The nanobody covered a surface made of a helix, a nearby strand and the surrounding loops, including the C-terminal tail, on an RCK C-terminal domain-containing protein from Corallococcus. All structures and binding effects here were computed, and none was measured.

Target sequence: MTRMPRVFLYNPFESDCIEDLIDRWIKAEVARGWTKELVRVRHGPDKPLDDLKPGDTLYIIGHGDVTPNRMVDRAASDGGTPEVLQPHELAARLLADGLTDRAITIKIYSCLAARGVLDSFATNAAIQIKLKCGSNAGMSCKFNIYGYDEIVSILVLNPQTGEYGKFVGELKQDVTGESDDTIELTTVKASSSRRLLVKKGFGFM

Starting nanobody, numbered sequentially rather than by an antibody scheme: EVQLVESGGGLVQAGESLRLSCAASGSGLRVYAMGWYRQPPGKQREGVAAIILDDVTKYAESVKGRFAISKANAKNTVYLQMNSLRPEDTAVYYCKVIGPNRSYWGQGTQVTVSS

Computed backbone of the complex, before any changes:
Amino acid sequence: MTRMPRVFLYNPFESDCIEDLIDRWIKAEVARGWTKELVRVRHGPDKPLDDLKPGDTLYIIGHGDVTPNRMVDRAASDGGTPEVLQPHELAARLLADGLTDRAITIKIYSCLAARGVLDSFATNAAIQIKLKCGSNAGMSCKFNIYGYDEIVSILVLNPQTGEYGKFVGELKQDVTGESDDTIELTTVKASSSRRLLVKKGFGFM
Amino acid sequence: EVQLVESGGGLVQAGESLRLSCAASGSGLRVYAMGWYRQPPGKQREGVAAIILDDVTKYAESVKGRFAISKANAKNTVYLQMNSLRPEDTAVYYCKVIGPNRSYWGQGTQVTVSS
């Protein structure tokens, strides 16, 4: 009997800031009817990623930042000093957490992280993940790695469509400077902004 | 130390083609990704095309279908084939190479497309 694929929601940070996003994602999935098997995991000492099996999807969840080439645990509007992960640090945490070369899908789920050609956090993180977690000294891997080049939401009920999903957002700036910028959801699915960064197979000589 | 040698720029008319090349050399160099950026007159440098781990290619939307990136692995050389050139493609084109510990930039090569 073929095992049902699972979706891992992974917090790569020491802090609990991302846990709120994961809570809201799981709540939305329950409200939608639990159509996916979600597995909540986080960075920690007990190899939390060892349980990934072929066919599973791993979401690596974080916030984009105005400073390029990093992922942070909180949006700038949330205040406080963010916890920061550079590409090589994220890859090292994944390896330490038990990510090995398996036929899974990896999604670096951070806003704007795949924009650009070579100077994006997601591109550099994807390279490091293949090199550290792939086979044959990083010359091959069984996983695909994706990033996103727009603002993307977690799973939400979209008020414009009445449907649950992950959507592209648009920054709405207050040109007067009298209130904070806001993010408004569009009807465009987040998957439209998904970009392949590392392709499975033997592709590095 | 790593050296990048860019070539292939020049003056062409709209609709014509150019092929840029960038050869990366250095003792013990392993190239993880190579790509091209351009800086149009009076504008900020922007990404054009990249090849990641000798496999995945990325393109700026403005050049999709007209430009093609490729790599000669034995020579650590990346090529940018630029077809159907337009005056707005006029820029200094820079090669960028990502190695194990850092990235490297070329000196740039001028491409001028006249109408």
């Amino acid at each position: 009997m073929t095992r049902m694929p699972r979706v891992f929601l992974y917090n790569p940070f020491e802090s609990d800031c991302i846990e709120d996003l994961i809570d809201r994602w799981i709540k939305a999935e329950v409200a939608r009817g639990w159509t996916k098997e979600l597995v909540r995991v986080r960075h920690g000492p007990d190899k939390p990623l060892d349980d990934l099996k072929p066919g599973d999807t791993l979401y690596i969840i974080g916030h984009g930042d105005v400073t390029p080439n990093r992922m942070v645990d909180r949006a700038a509007s949330d205040g406080g000093t963010p916890e920061v992960l550079q590409p090589h640090e994220l890859a090292a945490r994944l390896l330490a957490d038990g990510l090995t070369d398996r036929a899974i899908t990896i999604k670096i789920y951070s806003c704007l992280a795949a924009r650009g050609v070579l100077d994006s956090f997601a591109t550099n993180a994807a390279i490091q993940i293949k090199l550290k977690c792939g086979s044959n000294a990083g010359m091959s891997c069984k996983f695909n790695i994706y990033g996103y080049d727009e603002i993307v939401s977690i799973l939400v009920l979209n008020p414009q469509t009445g449907e649950y999903g992950k959507f592209v957002g648009e920054l709405k700036q207050d040109v007067t400077g009298e209130s904070d910028d806001t993010i408004e959801l569009t009807t465009v699915k987040a998957s439209s902004s998904r970009r392949l960064l590392v392709k499975k197979g033997f592709g590095f000589m | 130390e790593v050296q990048l040698v860019e070539s292939g720029g020049g003056l062409v008319q709209a609709g014509e083609s150019l092929r840029l090349s960038c050869a990366a050399s250095g003792s013990g160099l392993r190239v993880y990704a190579m790509g091209w950026y351009r800086q149009p007159p009076g504008k900020q440098r922007e990404g054009v095309a990249a090849i990641i781990l000798d496999d995945v290619t990325k393109y700026a939307e403005s050049v999709k279908g007209r430009f093609a990136i490729s790599k000669a692995n034995a020579k650590n050389t990346v090529y940018l084939q630029m077809n159907s050139l337009r005056p707005e493609d006029t820029a200094v084109y820079y090669c960028k190479v990502i190695g194990p510990n850092r990235s490297y930039w070329g000196q740039g090569t001028q491409v001028t497309v006249s109408s």

The first candidate changed Ile52 to Val in CDR2, where isoleucine rested against Thr123 and Ile127 of the target helix. Predicted affinity fell, and the starting sequence remained the working design. No reliable pose emerged, but the shorter side chain may have reached the helix less well.

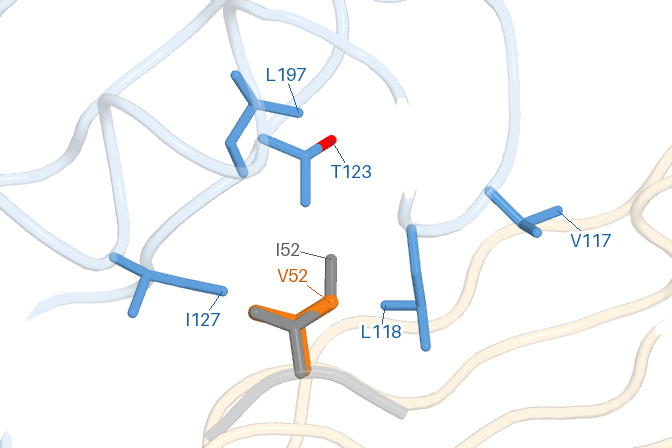
Ile52 to Val near target Thr123 and Ile127, with the old side chain gray, the new one orange and target residues blue. Only one of the repeated predictions is pictured each time, with dashes for its possible hydrogen bonds; some don't hold up in repeat predictions, and the text doesn't count them.

Next came Asp55 to Arg, at a CDR2 residue lying against target Lys199. This was expected to hurt and was dropped. The binding mode was uncertain, leaving no contacts to explain why.

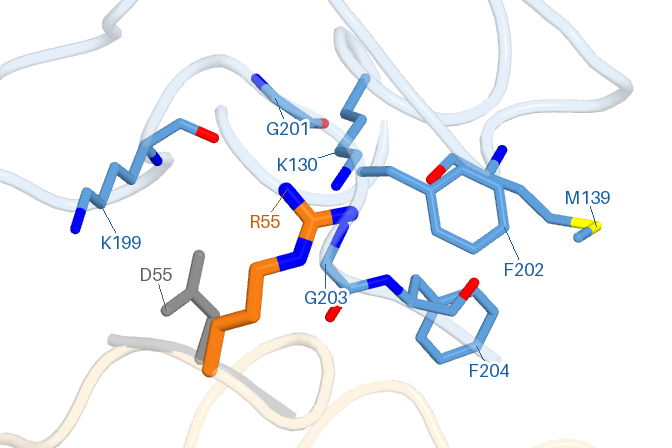
Asp55 to Arg, laid onto the earlier pose, near target Lys199 and Phe202.

One candidate combined Tyr32 to Val in CDR1, Lys58 to Leu in CDR2 and Ile98 to Leu in CDR3. On the target, Tyr32 had touched Ile127, Leu131 and Phe204, Lys58 had hydrogen-bonded to the backbone of Ala114 and Gly116, and Ile98 had met Leu118. The trio was predicted to stabilize the complex and became the working design. Val32 kept target Ile127 and Leu131, Leu58 settled on Val117, and Leu98 grazed the helix. Elsewhere, binder Arg30 bonded to target Ala137 and Met34 reached Met205. Better nonpolar packing may have contributed, though no substitution could be credited alone.

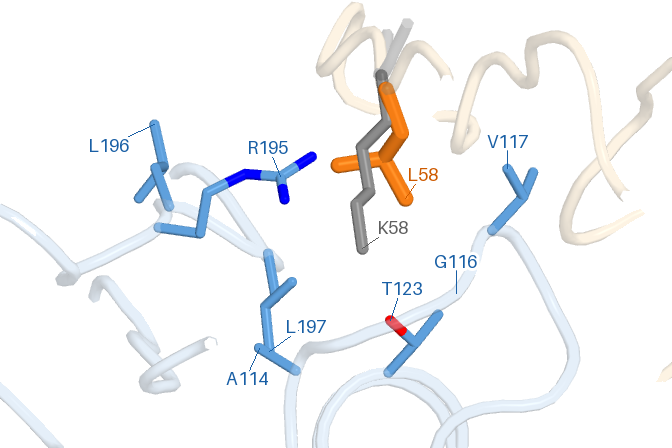
Lys58 to Leu near target Ala114, Gly116 and Val117.

Ile52 to Asp replaced a side chain still in contact with target Ile127. Predicted affinity fell sharply, and isoleucine stayed. The model found no dependable placement; burying a carboxylate against a nonpolar patch was probably costly.

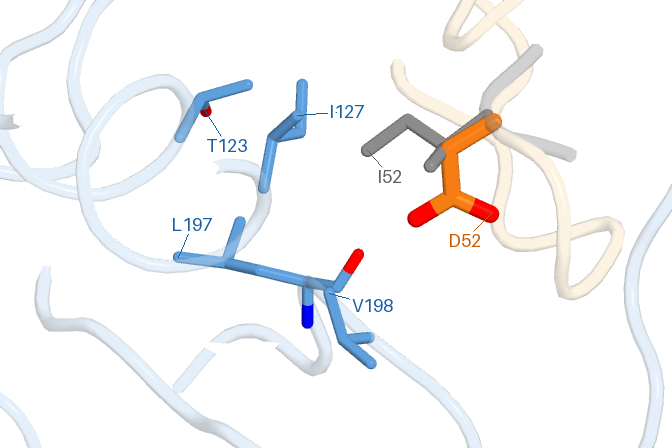
Ile52 to Asp, overlaid on the earlier pose, near target Ile127 and Leu197.

Asp55 to Arg was tried again, now that the aspartate had no lasting target contact. The predicted effect was neutral, so it was not adopted. Arginine hydrogen-bonded to the backbone of target Phe202, but sat near the like charge of Lys199, and binder Asp54 lost a salt bridge to Lys130. Gains and losses may have cancelled.

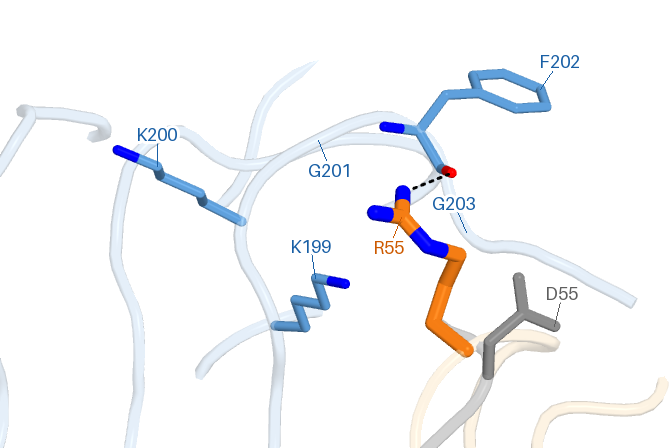
Asp55 to Arg beside target Lys199 and Phe202.

Ala50 to Met, Ile52 to Thr and Leu98 to Pro came together. Ala50 in CDR2 had touched target Leu118, Ile52 had touched Ile127, and Leu98 had brushed Asn124 and Ile127. The set was predicted to destabilize the complex greatly and was discarded. Without a trustworthy pose, crowding at 50, polarity at 52 and a constrained backbone at 98 were all possible causes.

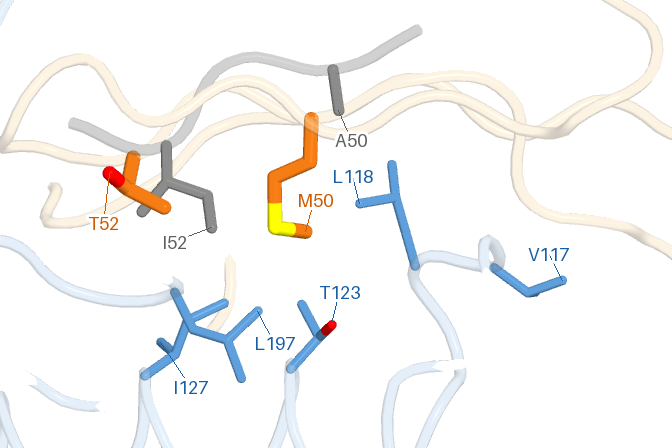
Ala50 to Met and Ile52 to Thr near target Leu118 and Ile127.

Leu58 to Phe enlarged the residue resting on target Val117. The predicted effect was negative, and leucine was retained. The pose was unresolved, though a rigid ring may have fitted poorly there.

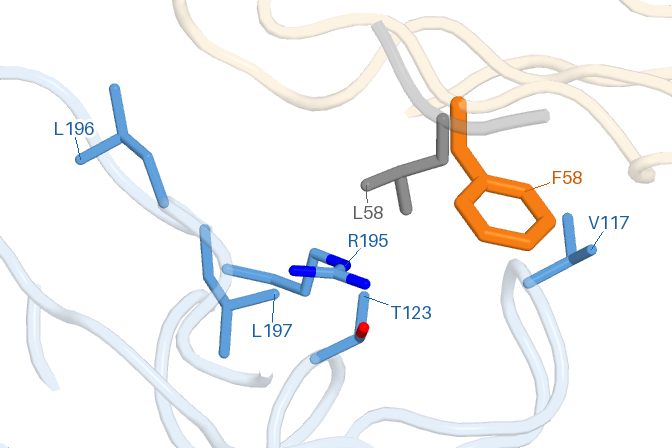
Leu58 to Phe near target Val117 and Leu197.

Leu53 to Phe altered a CDR2 residue lying along the target's tail, at Gly203, Phe204 and Met205. Predicted affinity rose, making this the working design. The ring contacted target Ile127, Lys130, Leu131, Val198 and Gly203. It apparently filled the space between helix and tail well enough to outweigh losing binder Asp54's salt bridge.

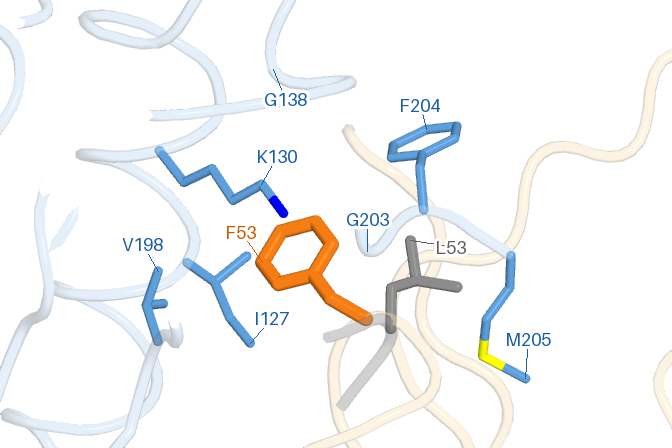
Leu53 to Phe among target Ile127, Lys130, Val198 and Gly203.

Another candidate joined Asp55 to Tyr, Leu58 to Phe and Leu98 to Trp. Asp55 had skimmed target Lys199 and Gly203, Leu58 had packed against Val117 and Leu197, and Leu98 had grazed the helix. The combination was expected to hurt badly and was set aside. No clear pose resulted, and three added aromatic side chains may have been too bulky.

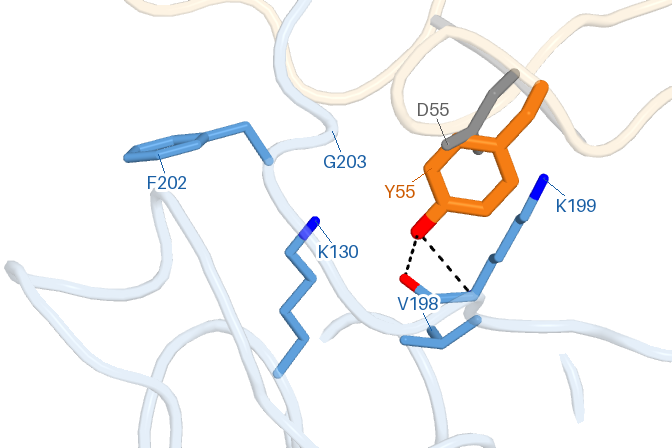
Asp55 to Tyr near target Lys199, Phe202 and Gly203.

Asp55 to Arg returned with Phe53 in place, the aspartate making only light contact with target Lys199 and Gly203. This time it was expected to help, and it was carried forward. Arginine lay along target Lys199, Phe202 and Gly203 and hydrogen-bonded to the backbone of Lys200 and Phe202. Those bonds plausibly outweighed the charge repulsion. Its differing outcomes suggested that arginine's value depended on how neighboring residues positioned the loop.

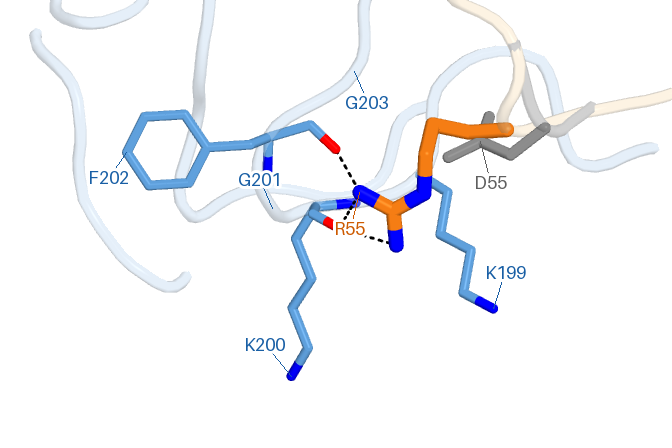
Asp55 to Arg alongside target Lys199, Lys200, Phe202 and Gly203.

Leu98 to Phe changed a residue only just reaching target Asn124 and Ile127. The predicted effect was strongly negative, so leucine stayed. The ring packed against target Leu118, while framework Tyr37 lost its hydrogen bond to that residue's backbone. The added bulk may have disturbed this bond, and a regained salt bridge from binder Asp54 did not compensate.

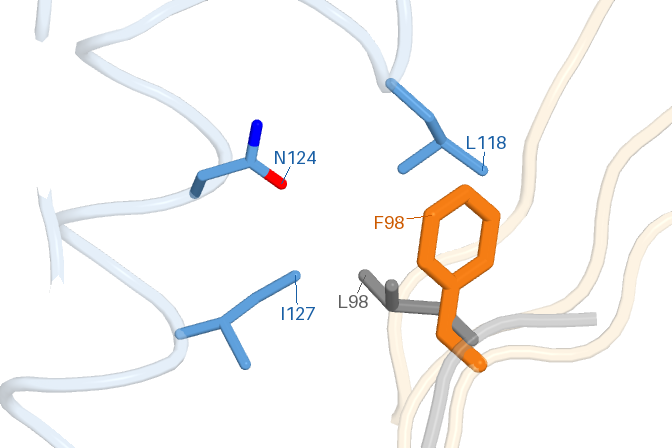
Leu98 to Phe near target Leu118, Asn124 and Ile127.

Arg30 to Tyr, Asp54 to Thr and Pro100 to Gly spanned all three CDRs. Arg30 had bonded to the backbone of target Ala137, Asp54 had touched Met205, and Pro100's backbone had bonded to Gln128. Predicted affinity fell, and none was kept. Tyr30 and Thr54 both reached target Phe204, but Gly100 hardly met Gln128 and binder Phe53 lost a backbone bond to Phe204. The new packing probably did not repay the lost hydrogen bonds.

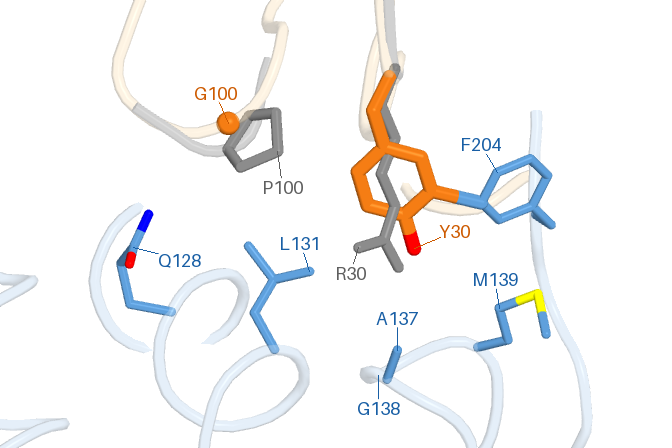
Arg30 to Tyr and Pro100 to Gly near target Gln128, Ala137 and Phe204.

Within CDR2, Ile51 to Leu, Phe53 to Met and Arg55 to Ile were combined. Ile51 had touched target Met205, Phe53 had bridged helix and tail, and Arg55 had bonded to the tail's backbone. Predicted affinity dropped steeply, leaving the working design unchanged. Leu51 lost steady contact, Met53 kept only target Lys130 and Leu131, and Ile55 only Lys199. A loosened hold on the tail was the likely cause.

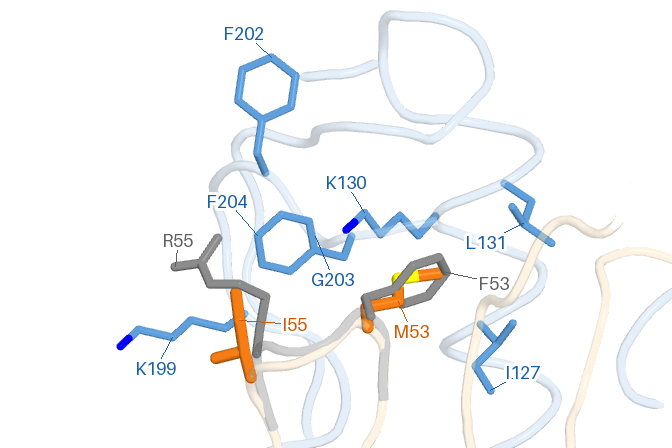
Phe53 to Met and Arg55 to Ile near target Lys130, Leu131, Lys199 and Phe202.

Ile52 to Gln, then touching target Leu118 and Ile127, was tested with Phe53 to Tyr and Arg55 to Lys, at the same helix and tail contacts. These were predicted to destabilize the complex severely and were rejected. No convincing pose was found; polar groups at 52 and 53 may have suited their nonpolar surroundings poorly.

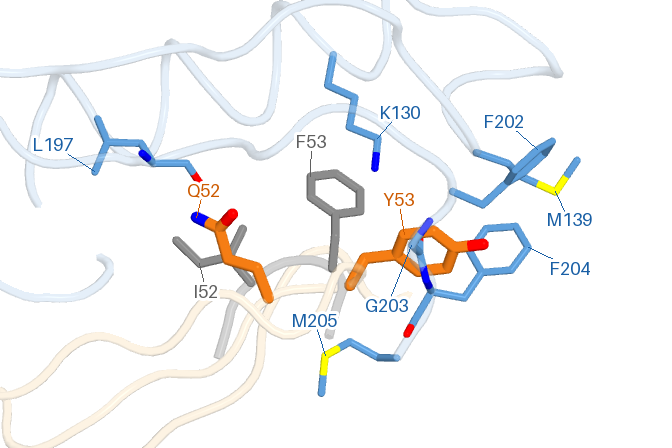
Phe53 to Tyr and Ile52 to Gln, placed on the earlier pose, near target Leu197 and Phe204.

Val31 to Leu in CDR1 accompanied Asp54 to Gly and Arg55 to Lys. Val31 and Asp54 had both touched target Met205, while Arg55 had bonded to Lys200 and Phe202. The predicted effect was positive, and this became the working design. Leu31 kept target Met205, Gly54 formed a backbone-to-backbone bond with Phe204, and Lys55 kept the Phe202 bond without crowding Lys199. Framework Lys71 also reached target Phe204. Glycine's flexibility may have let the loop fit the tail more closely, but it was not tested alone.

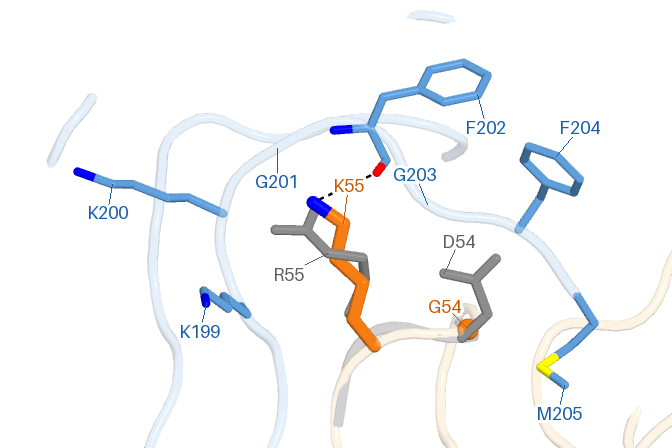
Arg55 to Lys and Asp54 to Gly beside target Phe202, Phe204 and Met205.

Arg30 to Asn, Lys55 to Gly and Val56 to Ile followed. Arg30 and Lys55 had bonded to the backbone of target Ala137 and Phe202, respectively, and Val56 had lain along Leu196 through Lys199. The candidate was expected to hurt considerably and was not retained. Ile56 preserved its contacts, but Asn30 and Gly55 made no stable ones, and binder Ile52 left target Ile127. The shorter side chains presumably could not reach their partners.

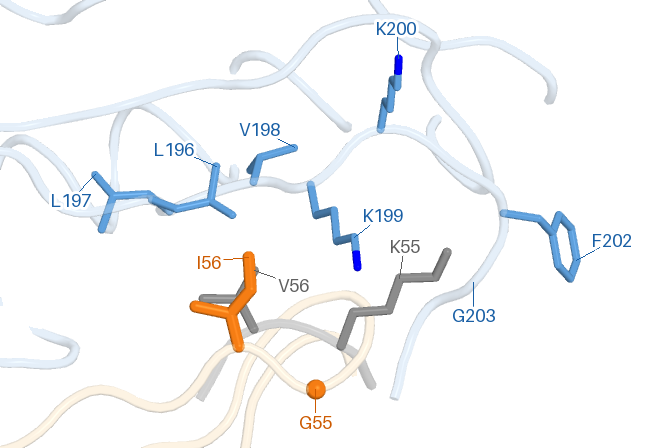
Val56 to Ile and Lys55 to Gly near target Leu196 through Lys199 and Phe202.

Ala50 to Lys, Phe53 to Leu and Leu98 to Ile were made together. Ala50 and Leu98 had both contacted target Leu118, and Phe53 had spanned helix and tail. Predicted affinity fell heavily, so the working design stood. The pose was indeterminate, though a charge beside target Leu118 and loss of the ring were plausible liabilities.

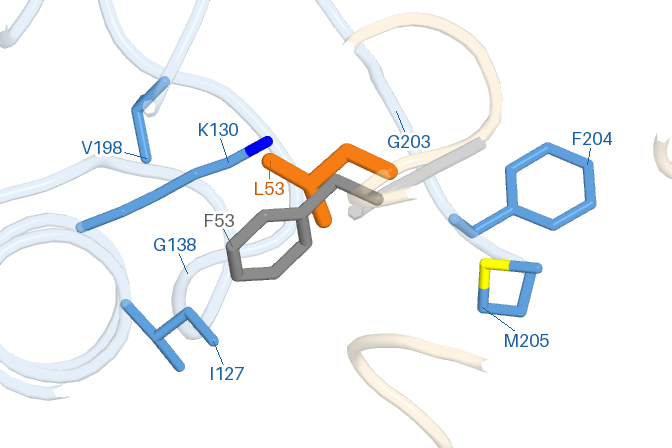
Phe53 to Leu, superimposed on the earlier pose, near target Ile127, Lys130 and Val198.

The best design overall carried Val31 to Leu, Tyr32 to Val, Leu53 to Phe, Asp54 to Gly, Asp55 to Lys, Lys58 to Leu and Ile98 to Leu. Its predicted affinity was far above the starting nanobody's, with a confidently modelled interface.

Final sequence: EVQLVESGGGLVQAGESLRLSCAASGSGLRLVAMGWYRQPPGKQREGVAAIIFGKVTLYAESVKGRFAISKANAKNTVYLQMNSLRPEDTAVYYCKVLGPNRSYWGQGTQVTVSS

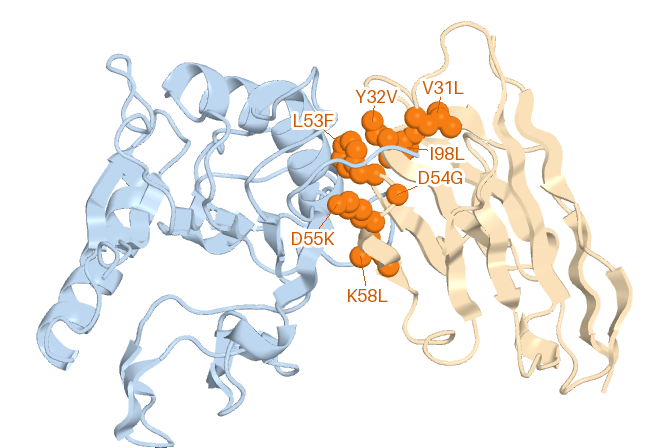
The final complex, with the target pale blue, the binder pale orange and side chains that differ from the start as orange spheres.

For this target, the predictions favored a CDR2 that paired nonpolar packing with hydrogen bonds to the tail's backbone. That meant phenylalanine at binder position 53 between helix and tail, isoleucine at 52 against target Ile127, and valine at 56 along the strand. With less certainty, since they changed only in groups, they favored glycine at 54, alanine at 50 and arginine at 30. Position 55 suited lysine or arginine reaching the backbone of target Phe202, provided the surrounding loop was compatible. Leucines at 58 and 98 covered target Val117 and Leu118, while Leu31 and Val32 met Met205 and the helix.

The predictions argued against shorter or polar residues at 52, aromatic bulk at 58 or 98, and giving up hydrogen bonds to the target's backbone for extra packing.